User: How can a nanobody grip a site that mixes greasy helix side chains, an exposed strand and charged arginines? The target is the toxin ParE1/3/4 from Falsiroseomonas.

Target sequence: MTVPGYRLAPGAAEDLRAILAHTLRHFGTIQHDSHAALIHRAALLVAAEPDRIGSVDRRDIAEGLRAYPLWIAARRRGASPHILFYTREGDGIAILRILHAGMDPTQHLPS

Starting nanobody: QVQLVESGGGLVQAGDSLRVSCAGSGFTFSIGTTGWFRQAPGKEREFVASIDYFGITDYADSVRGRFTISRDNAESMMYLQMNSLKPEDTAVYYCAATRIVRPNLRRPESYDYWGQGTQVTVSS

Predicted structure:
Amino acid sequence: MTVPGYRLAPGAAEDLRAILAHTLRHFGTIQHDSHAALIHRAALLVAAEPDRIGSVDRRDIAEGLRAYPLWIAARRRGASPHILFYTREGDGIAILRILHAGMDPTQHLPS
Amino acid sequence: QVQLVESGGGLVQAGDSLRVSCAGSGFTFSIGTTGWFRQAPGKEREFVASIDYFGITDYADSVRGRFTISRDNAESMMYLQMNSLKPEDTAVYYCAATRIVRPNLRRPESYDYWGQGTQVTVSS
């Protein structure tokens, strides 16, 4: 029996690497580990319940696309400016990108 | 298709070190979770170590401080360095991998791909 989980698509894996490298460079190892843990926890929450409260249907960008801001998982507005963009896949989800709130997602996601 | 092949097992004496390796084809270790499990005769397969794509490692209490998991993404290799080996470490060691990150990576059910195993025997 398979527990719901998440996969990082190549774009999301690259996003994650860049985000954590930036966090490490500017804030050190404690903040790096905390940010990684937040991303992992948020990804598991939406893997278990893809349409959970705080997740936003983004079919305006692509069919089946959803967005989940990391600060909602942390329950603290300043915890991270990043947003998980994902679709359902199998019993869980595929995370397609992890984008900064200030970015235009239509320029970074296929339609 | 994914294939995982373990190597480096053998017979050593208590206190010795040994490194086992896992070669992967069709699987990119840098974007997945990989781990080592072991199975002694008459026992269930048990968790030894894992490394996720964040690079975060986890170890069973029985091996923490003695074993080190690592990976070489350029060579598609994963390693388990086993120091201060004990007779209780005698088992077949299995490489495991998944592209799907799940809440409990210590469970064999969380991994989709498995190698055939390599025997490690530690004599007293």

Reply: It has to bury nonpolar surface while leaving polar groups with partners or water. All structures and outcomes here come from a model and remain unverified by experiment. Numbering is sequential along each chain, not an antibody scheme, and substitutions always belong to the binder.

User: Does P103V make a better or worse binder than the starting design, our first incumbent?

Reply: A far worse one, by prediction. Pro103 in CDR3 rests against the target's Val3 and Leu44, whereas the variant finds no reliable pose. Valine's branched side chain may fit this turn of the loop poorly.

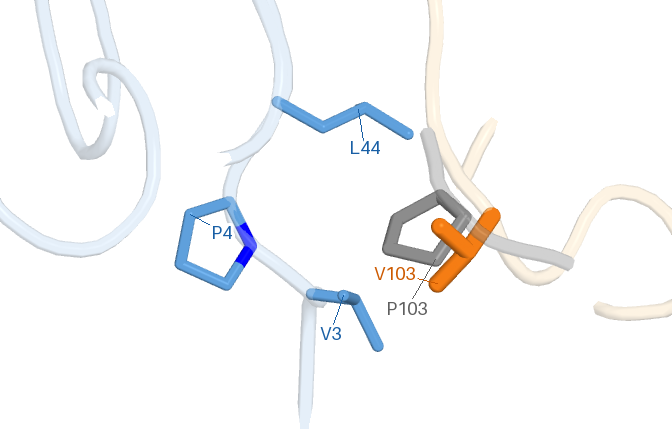
P103V near target Val3, Pro4 and Leu44, with the old side chain gray, the new one orange and target residues blue. These views use one predicted model apiece and draw its polar contacts as dashes; the text goes by what most predictions agree on, which may be fewer bonds.

User: What happens to affinity with R102Y?

Reply: Predicted affinity falls sharply. Arg102 in CDR3 lies against the target's Val3 and hydrogen-bonds to its backbone. No convincing complex emerges with tyrosine, perhaps because a stiff ring cannot follow arginine's flexible path.

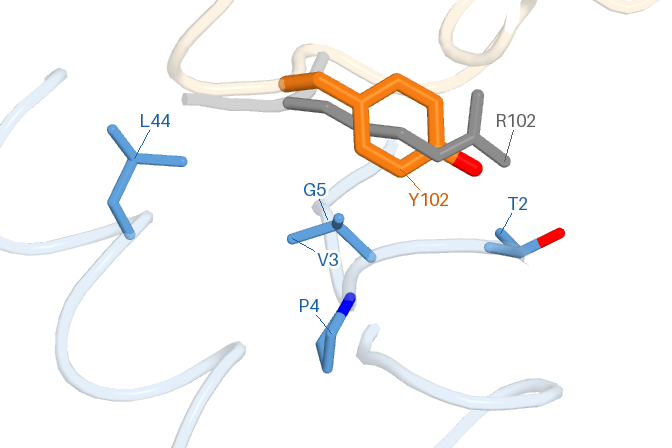
R102Y laid onto the earlier pose, near target Val3, Pro4 and Gly5.

User: Does R99K favour or disfavour binding?

Reply: Neither, in the model, so the incumbent stays. Arg99 in CDR3 leans on the target's Arg7, while lysine only grazes Tyr6 and Arg7. That packing apparently contributes little.

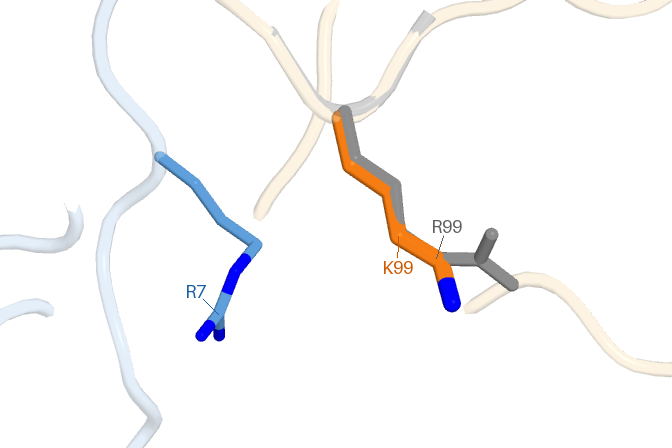
R99K beside target Arg7.

User: What is the net effect of S30N+Y53F+V101M?

Reply: A predicted gain, making this the incumbent. In CDR1, Asn30 meets the target's Arg17 with a backbone hydrogen bond, where serine had no lasting contact. In CDR2, Phe53 keeps tyrosine's contacts with target Leu8 and Leu16 and adds Ala13 and Arg17. In CDR3, Met101 retains the backbone pairing with target Tyr6 and also reaches Leu8. Fuller nonpolar packing may help, but the credit is shared.

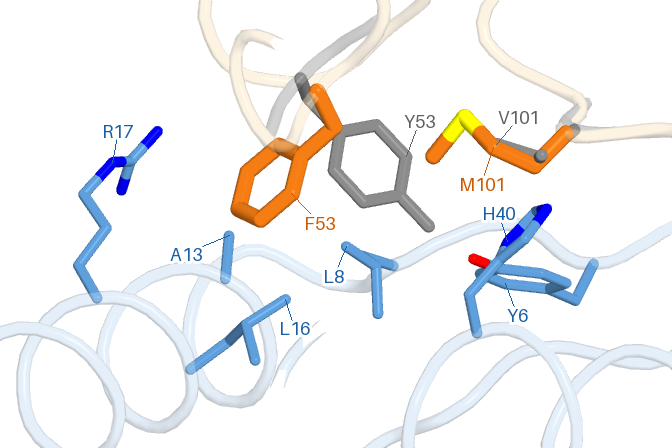
V101M and Y53F near target Tyr6, Leu8, Ala13, Leu16 and Arg17.

User: Is the binder better or worse with I100G?

Reply: Much worse, the model predicts. Ile100 in CDR3 covers the target's Gly5 and Arg7, and with glycine the pose becomes uncertain. Removing the side chain probably both sacrifices packing and loosens the loop.

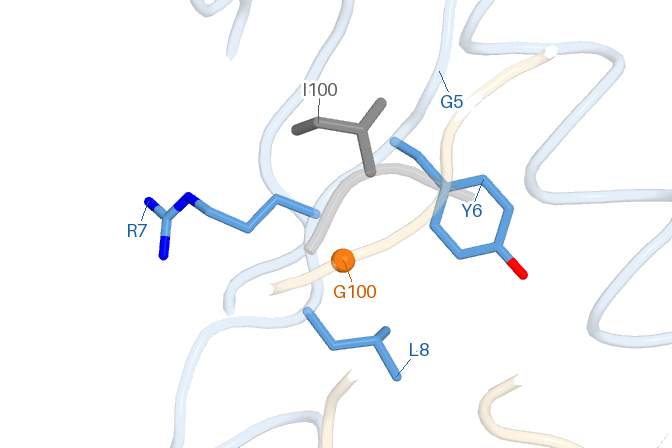
I100G beside target Gly5, Tyr6 and Arg7.

User: How does affinity respond to I31E+F53L+F54H?

Reply: Computed affinity falls. Glu31 loses isoleucine's light touch on target Ala13 and Arg17, and Leu53 holds only Leu8. Phe54 in CDR2 spans target Leu16, Leu20, Ala36 and His40, but histidine keeps just Leu16. The binder's Asn30 hydrogen bond and Met101's contact with Leu8 also go. Smaller or more polar residues seem to cover these helices poorly.

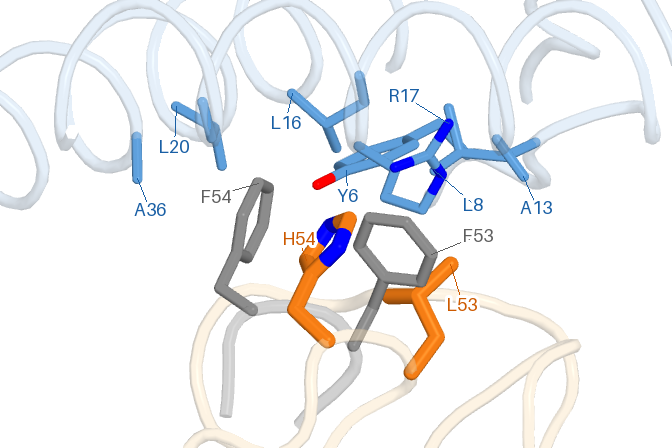
F54H and F53L near target Leu8, Leu16, Leu20 and Ala36.

User: Does I100L work for or against binding?

Reply: Strongly against, by prediction. Isoleucine's contacts with target Gly5 and Arg7 give way to no dependable pose. Leucine is just as greasy, so shape probably matters: isoleucine branches next to the backbone, which favours an extended chain.

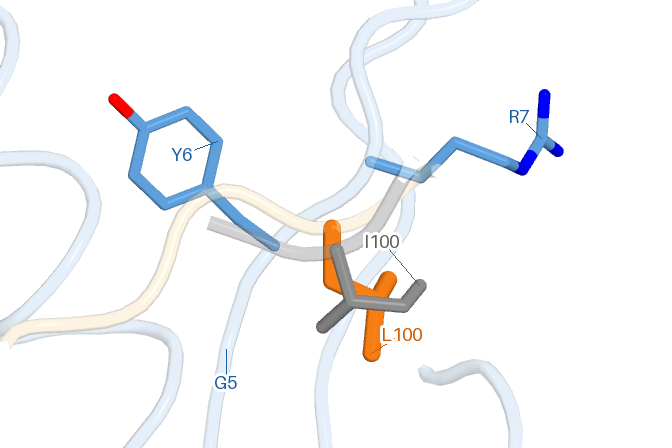
I100L beside target Gly5, Tyr6 and Arg7.

User: What does F53V+R99K+P103S do overall?

Reply: No net effect is predicted, and the incumbent stands. Val53 touches only target Leu8, Lys99 skims Tyr6 and Arg7, and Ser103 brushes Val3 and Leu44. The binder's Asn30 loses its hydrogen bond, while Ile31 settles on target Ala13. The contacts don't explain this tolerance, but neither Phe53 nor Pro103 is indispensable in this combination.

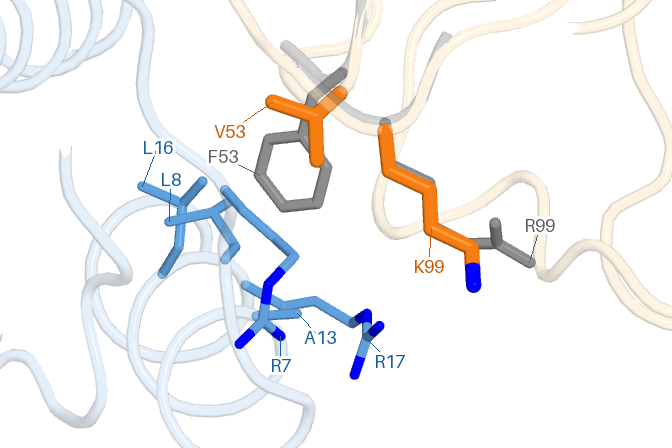
F53V and R99K near target Arg7, Leu8 and Leu16.

User: Does S110D give a better or worse binder?

Reply: A better one in the model, and it becomes the incumbent. Neither serine nor aspartate at this CDR3 position keeps contact with the target. Elsewhere, Arg102 gains target Gly5 and Met101 loses Leu8. Aspartate might influence the loop's shape, but the contacts leave the cause open.

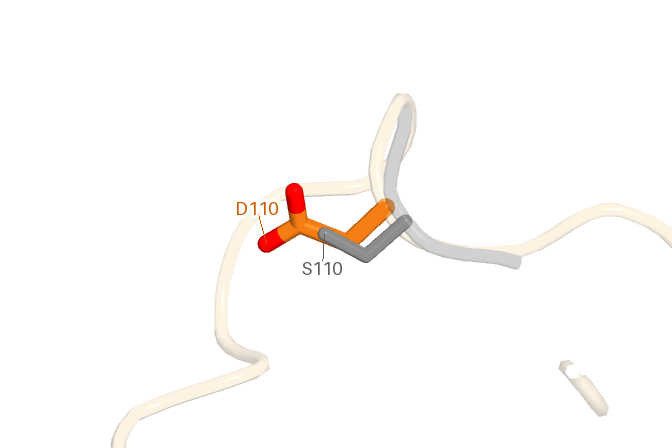
S110D, with the old binder laid onto the new pose and no target residue close enough to draw.

User: Where does F53L+F54L+I100L take affinity?

Reply: Steeply down, by prediction. The two phenylalanines cover target Leu8, Leu16, Arg17, Ala36 and His40, and Ile100 covers Gly5; the variant has no credible pose. I100L is damaging alone, so this says little about the rings.

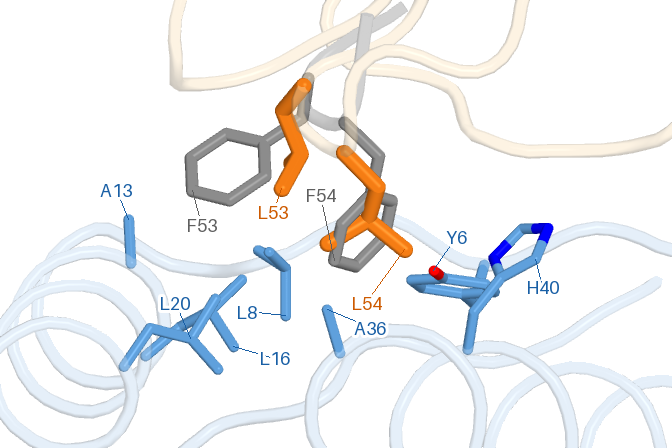
F54L and F53L near target Leu8, Leu16, Ala36 and His40.

User: Is binding favoured or disfavoured by F54D+I100L+R102S?

Reply: Heavily disfavoured in the model, which cannot place the binder with confidence. The incumbent's Phe54 sits on target Leu16, Ala36 and His40, Ile100 on Gly5, and Arg102 on Thr2, Pro4 and Gly5. Burying aspartate there should be costly, though I100L could account for the loss.

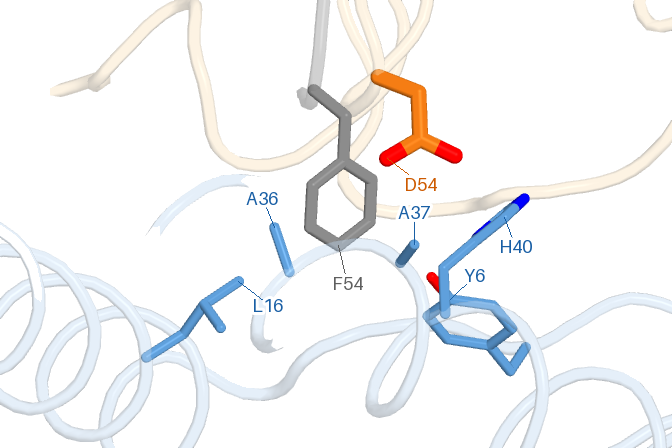
F54D near target Leu16, Ala36 and His40.

User: What is the net result of M101V?

Reply: A predicted loss. Valine keeps both the backbone bond and the packing with target Tyr6, and the binder's Asn30 even gains a hydrogen bond to Arg17. The contacts offer no explanation, though valine may fill the space less completely.

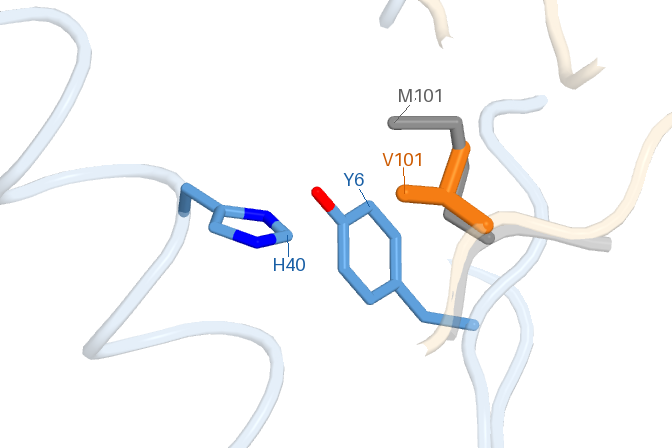
M101V near target Tyr6 and His40.

User: Is F54L+M101Y+P103S a better or worse binder?

Reply: Far worse, as modelled, with no trustworthy pose. It replaces the ring on target Leu16, Ala36 and His40, the methionine on Tyr6, and the proline on Leu44. Ser103 is tolerated in an earlier combination, so suspicion leans toward the other two without isolating either.

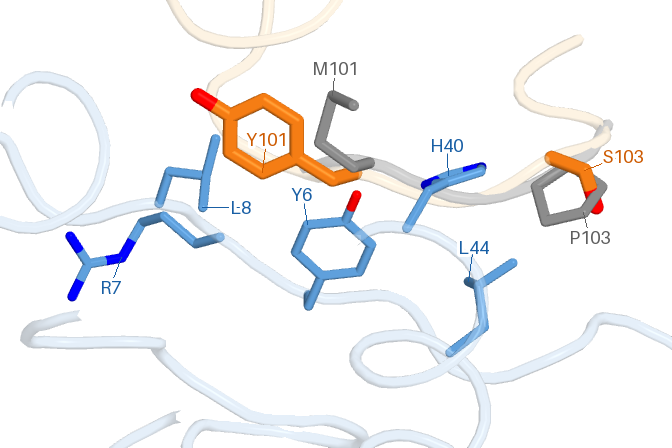
M101Y and P103S laid onto the earlier pose, near target Tyr6, Leu8, His40 and Leu44.

User: What becomes of affinity with N30L+F53L+F54Y?

Reply: It is expected to fall. Leu30 only grazes target Ala13 and Arg17, giving up the backbone hydrogen bond, and Leu53 keeps Leu8 but loses Leu16 and Arg17. Tyr54 preserves phenylalanine's packing and adds a hydrogen bond to target Tyr6, which apparently does not rescue the combination.

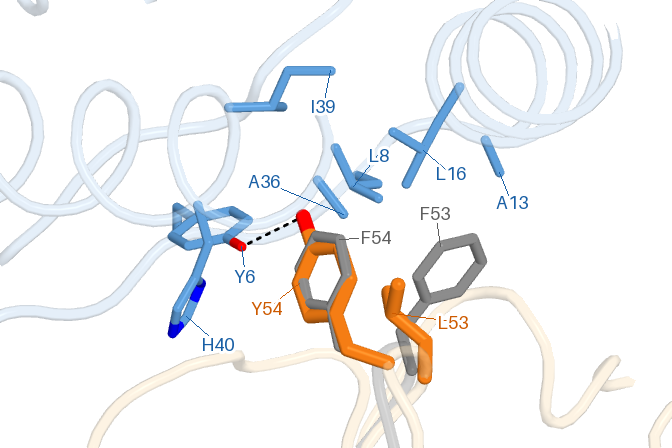
F54Y and F53L near target Tyr6, Leu8, Leu16, Ala36 and His40.

User: Does M101W help or hinder binding?

Reply: It greatly hinders predicted binding. Methionine pairs with and rests on target Tyr6, whereas tryptophan leaves the binder without a settled pose. Its double ring is probably too bulky, which would also fit the variant carrying Tyr101.

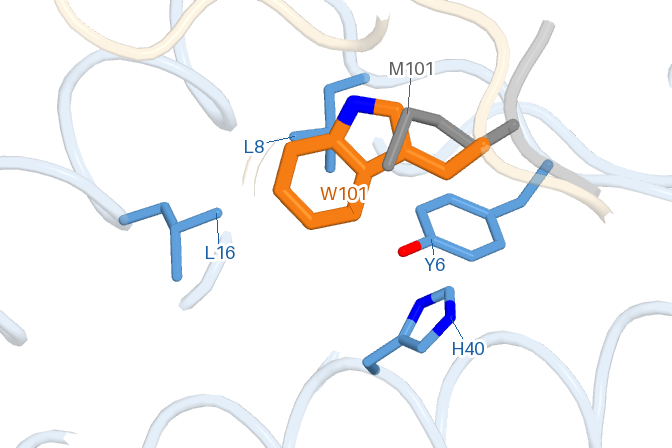
M101W near target Tyr6, Leu8, Leu16 and His40.

User: What is the net effect of M101I?

Reply: A computed gain, so this is now the incumbent. Isoleucine keeps the backbone bond and packing with target Tyr6 and regains Leu8. Asn30 adds a hydrogen bond to target Arg17, but it does so with valine too. The likelier advantage is fit, since isoleucine reaches farther than valine without aromatic bulk.

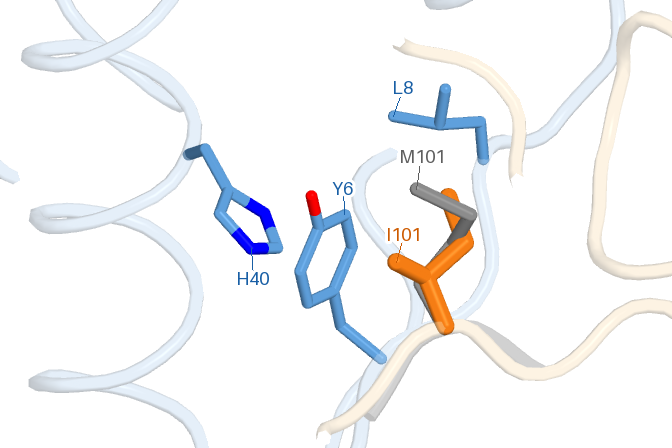
M101I near target Tyr6, Leu8 and His40.

User: Does R107G leave the binder better or worse?

Reply: Worse, by prediction. Arg107 in CDR3 only just reaches target Thr2, and glycine makes no lasting contact. So faint a contact hardly explains the loss; glycine may make the loop too flexible.

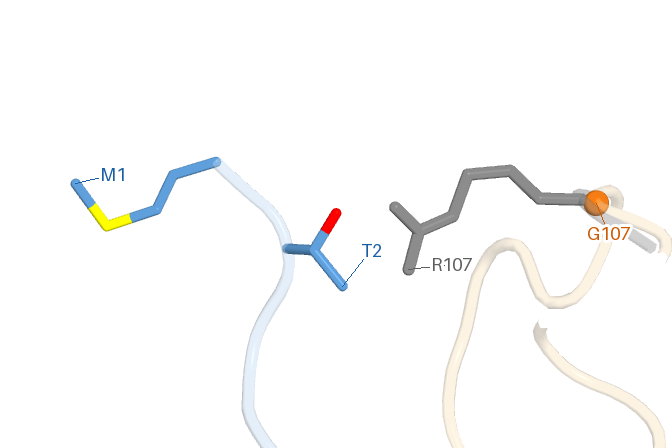
R107G near target Met1 and Thr2.

User: What happens to affinity with N30Y?

Reply: Predicted affinity holds steady, and the incumbent stays. Asparagine's hydrogen bonds with target Arg17 are exchanged for tyrosine packing against it. Arginine can partner polar groups or aromatic faces, so the trade may be even.

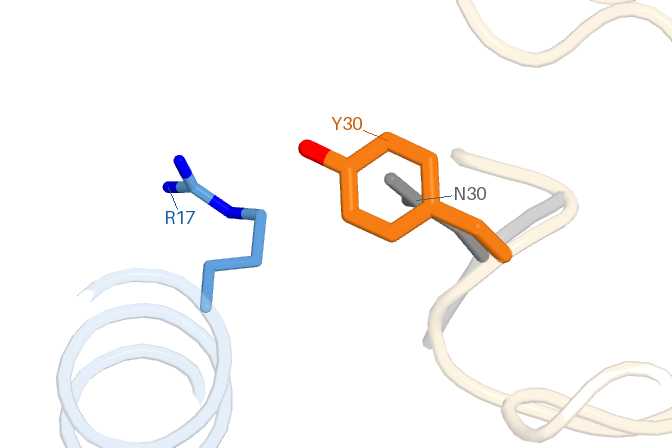
N30Y beside target Arg17.

User: Which design comes out best?

Reply: The one carrying S30N+Y53F+V101I+S110D. It is predicted to bind far better than the start, with moderate confidence in its interface.

Final nanobody: QVQLVESGGGLVQAGDSLRVSCAGSGFTFNIGTTGWFRQAPGKEREFVASIDFFGITDYADSVRGRFTISRDNAESMMYLQMNSLKPEDTAVYYCAATRIIRPNLRRPEDYDYWGQGTQVTVSS

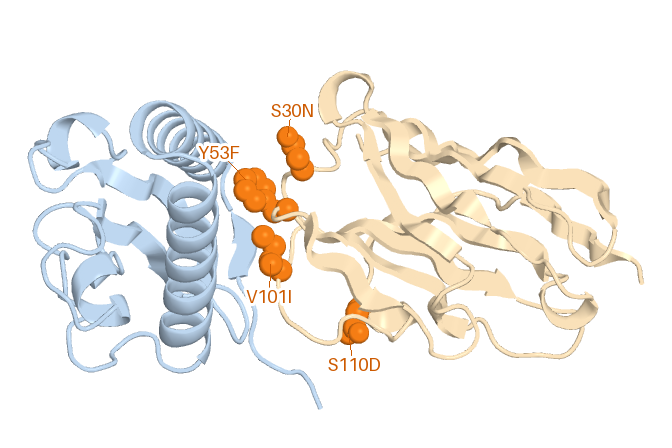
The whole final complex, with the target pale blue, the binder pale orange and side chains that differ from the start as orange spheres.

User: What does this target want from a binder?

Reply: The predictions favour a CDR3 that pairs backbone to backbone with target Tyr6. Binder position 101 prefers a medium aliphatic side chain, best isoleucine, which also reaches target Leu8. Beside it, they favour Ile100 over target Gly5, Arg102 along Pro4 and Gly5, and Pro103 against Leu44. Away from the main contacts, Asp110 and Arg107 are preferred for uncertain reasons.

On the target's helices, the model favours binder Phe54 across Leu16, Ala36 and His40, with Phe53 on Leu8, Leu16 and Arg17. That evidence comes from combined substitutions, and one combination tolerates Val53. Binder position 30 accepts asparagine or tyrosine, and 99 arginine or lysine.

The predictions argue against glycine or leucine at 100, tryptophan or valine at 101, tyrosine at 102, valine at 103 and glycine at 107. Along this loop, a side chain's shape seems to matter as much as its greasiness.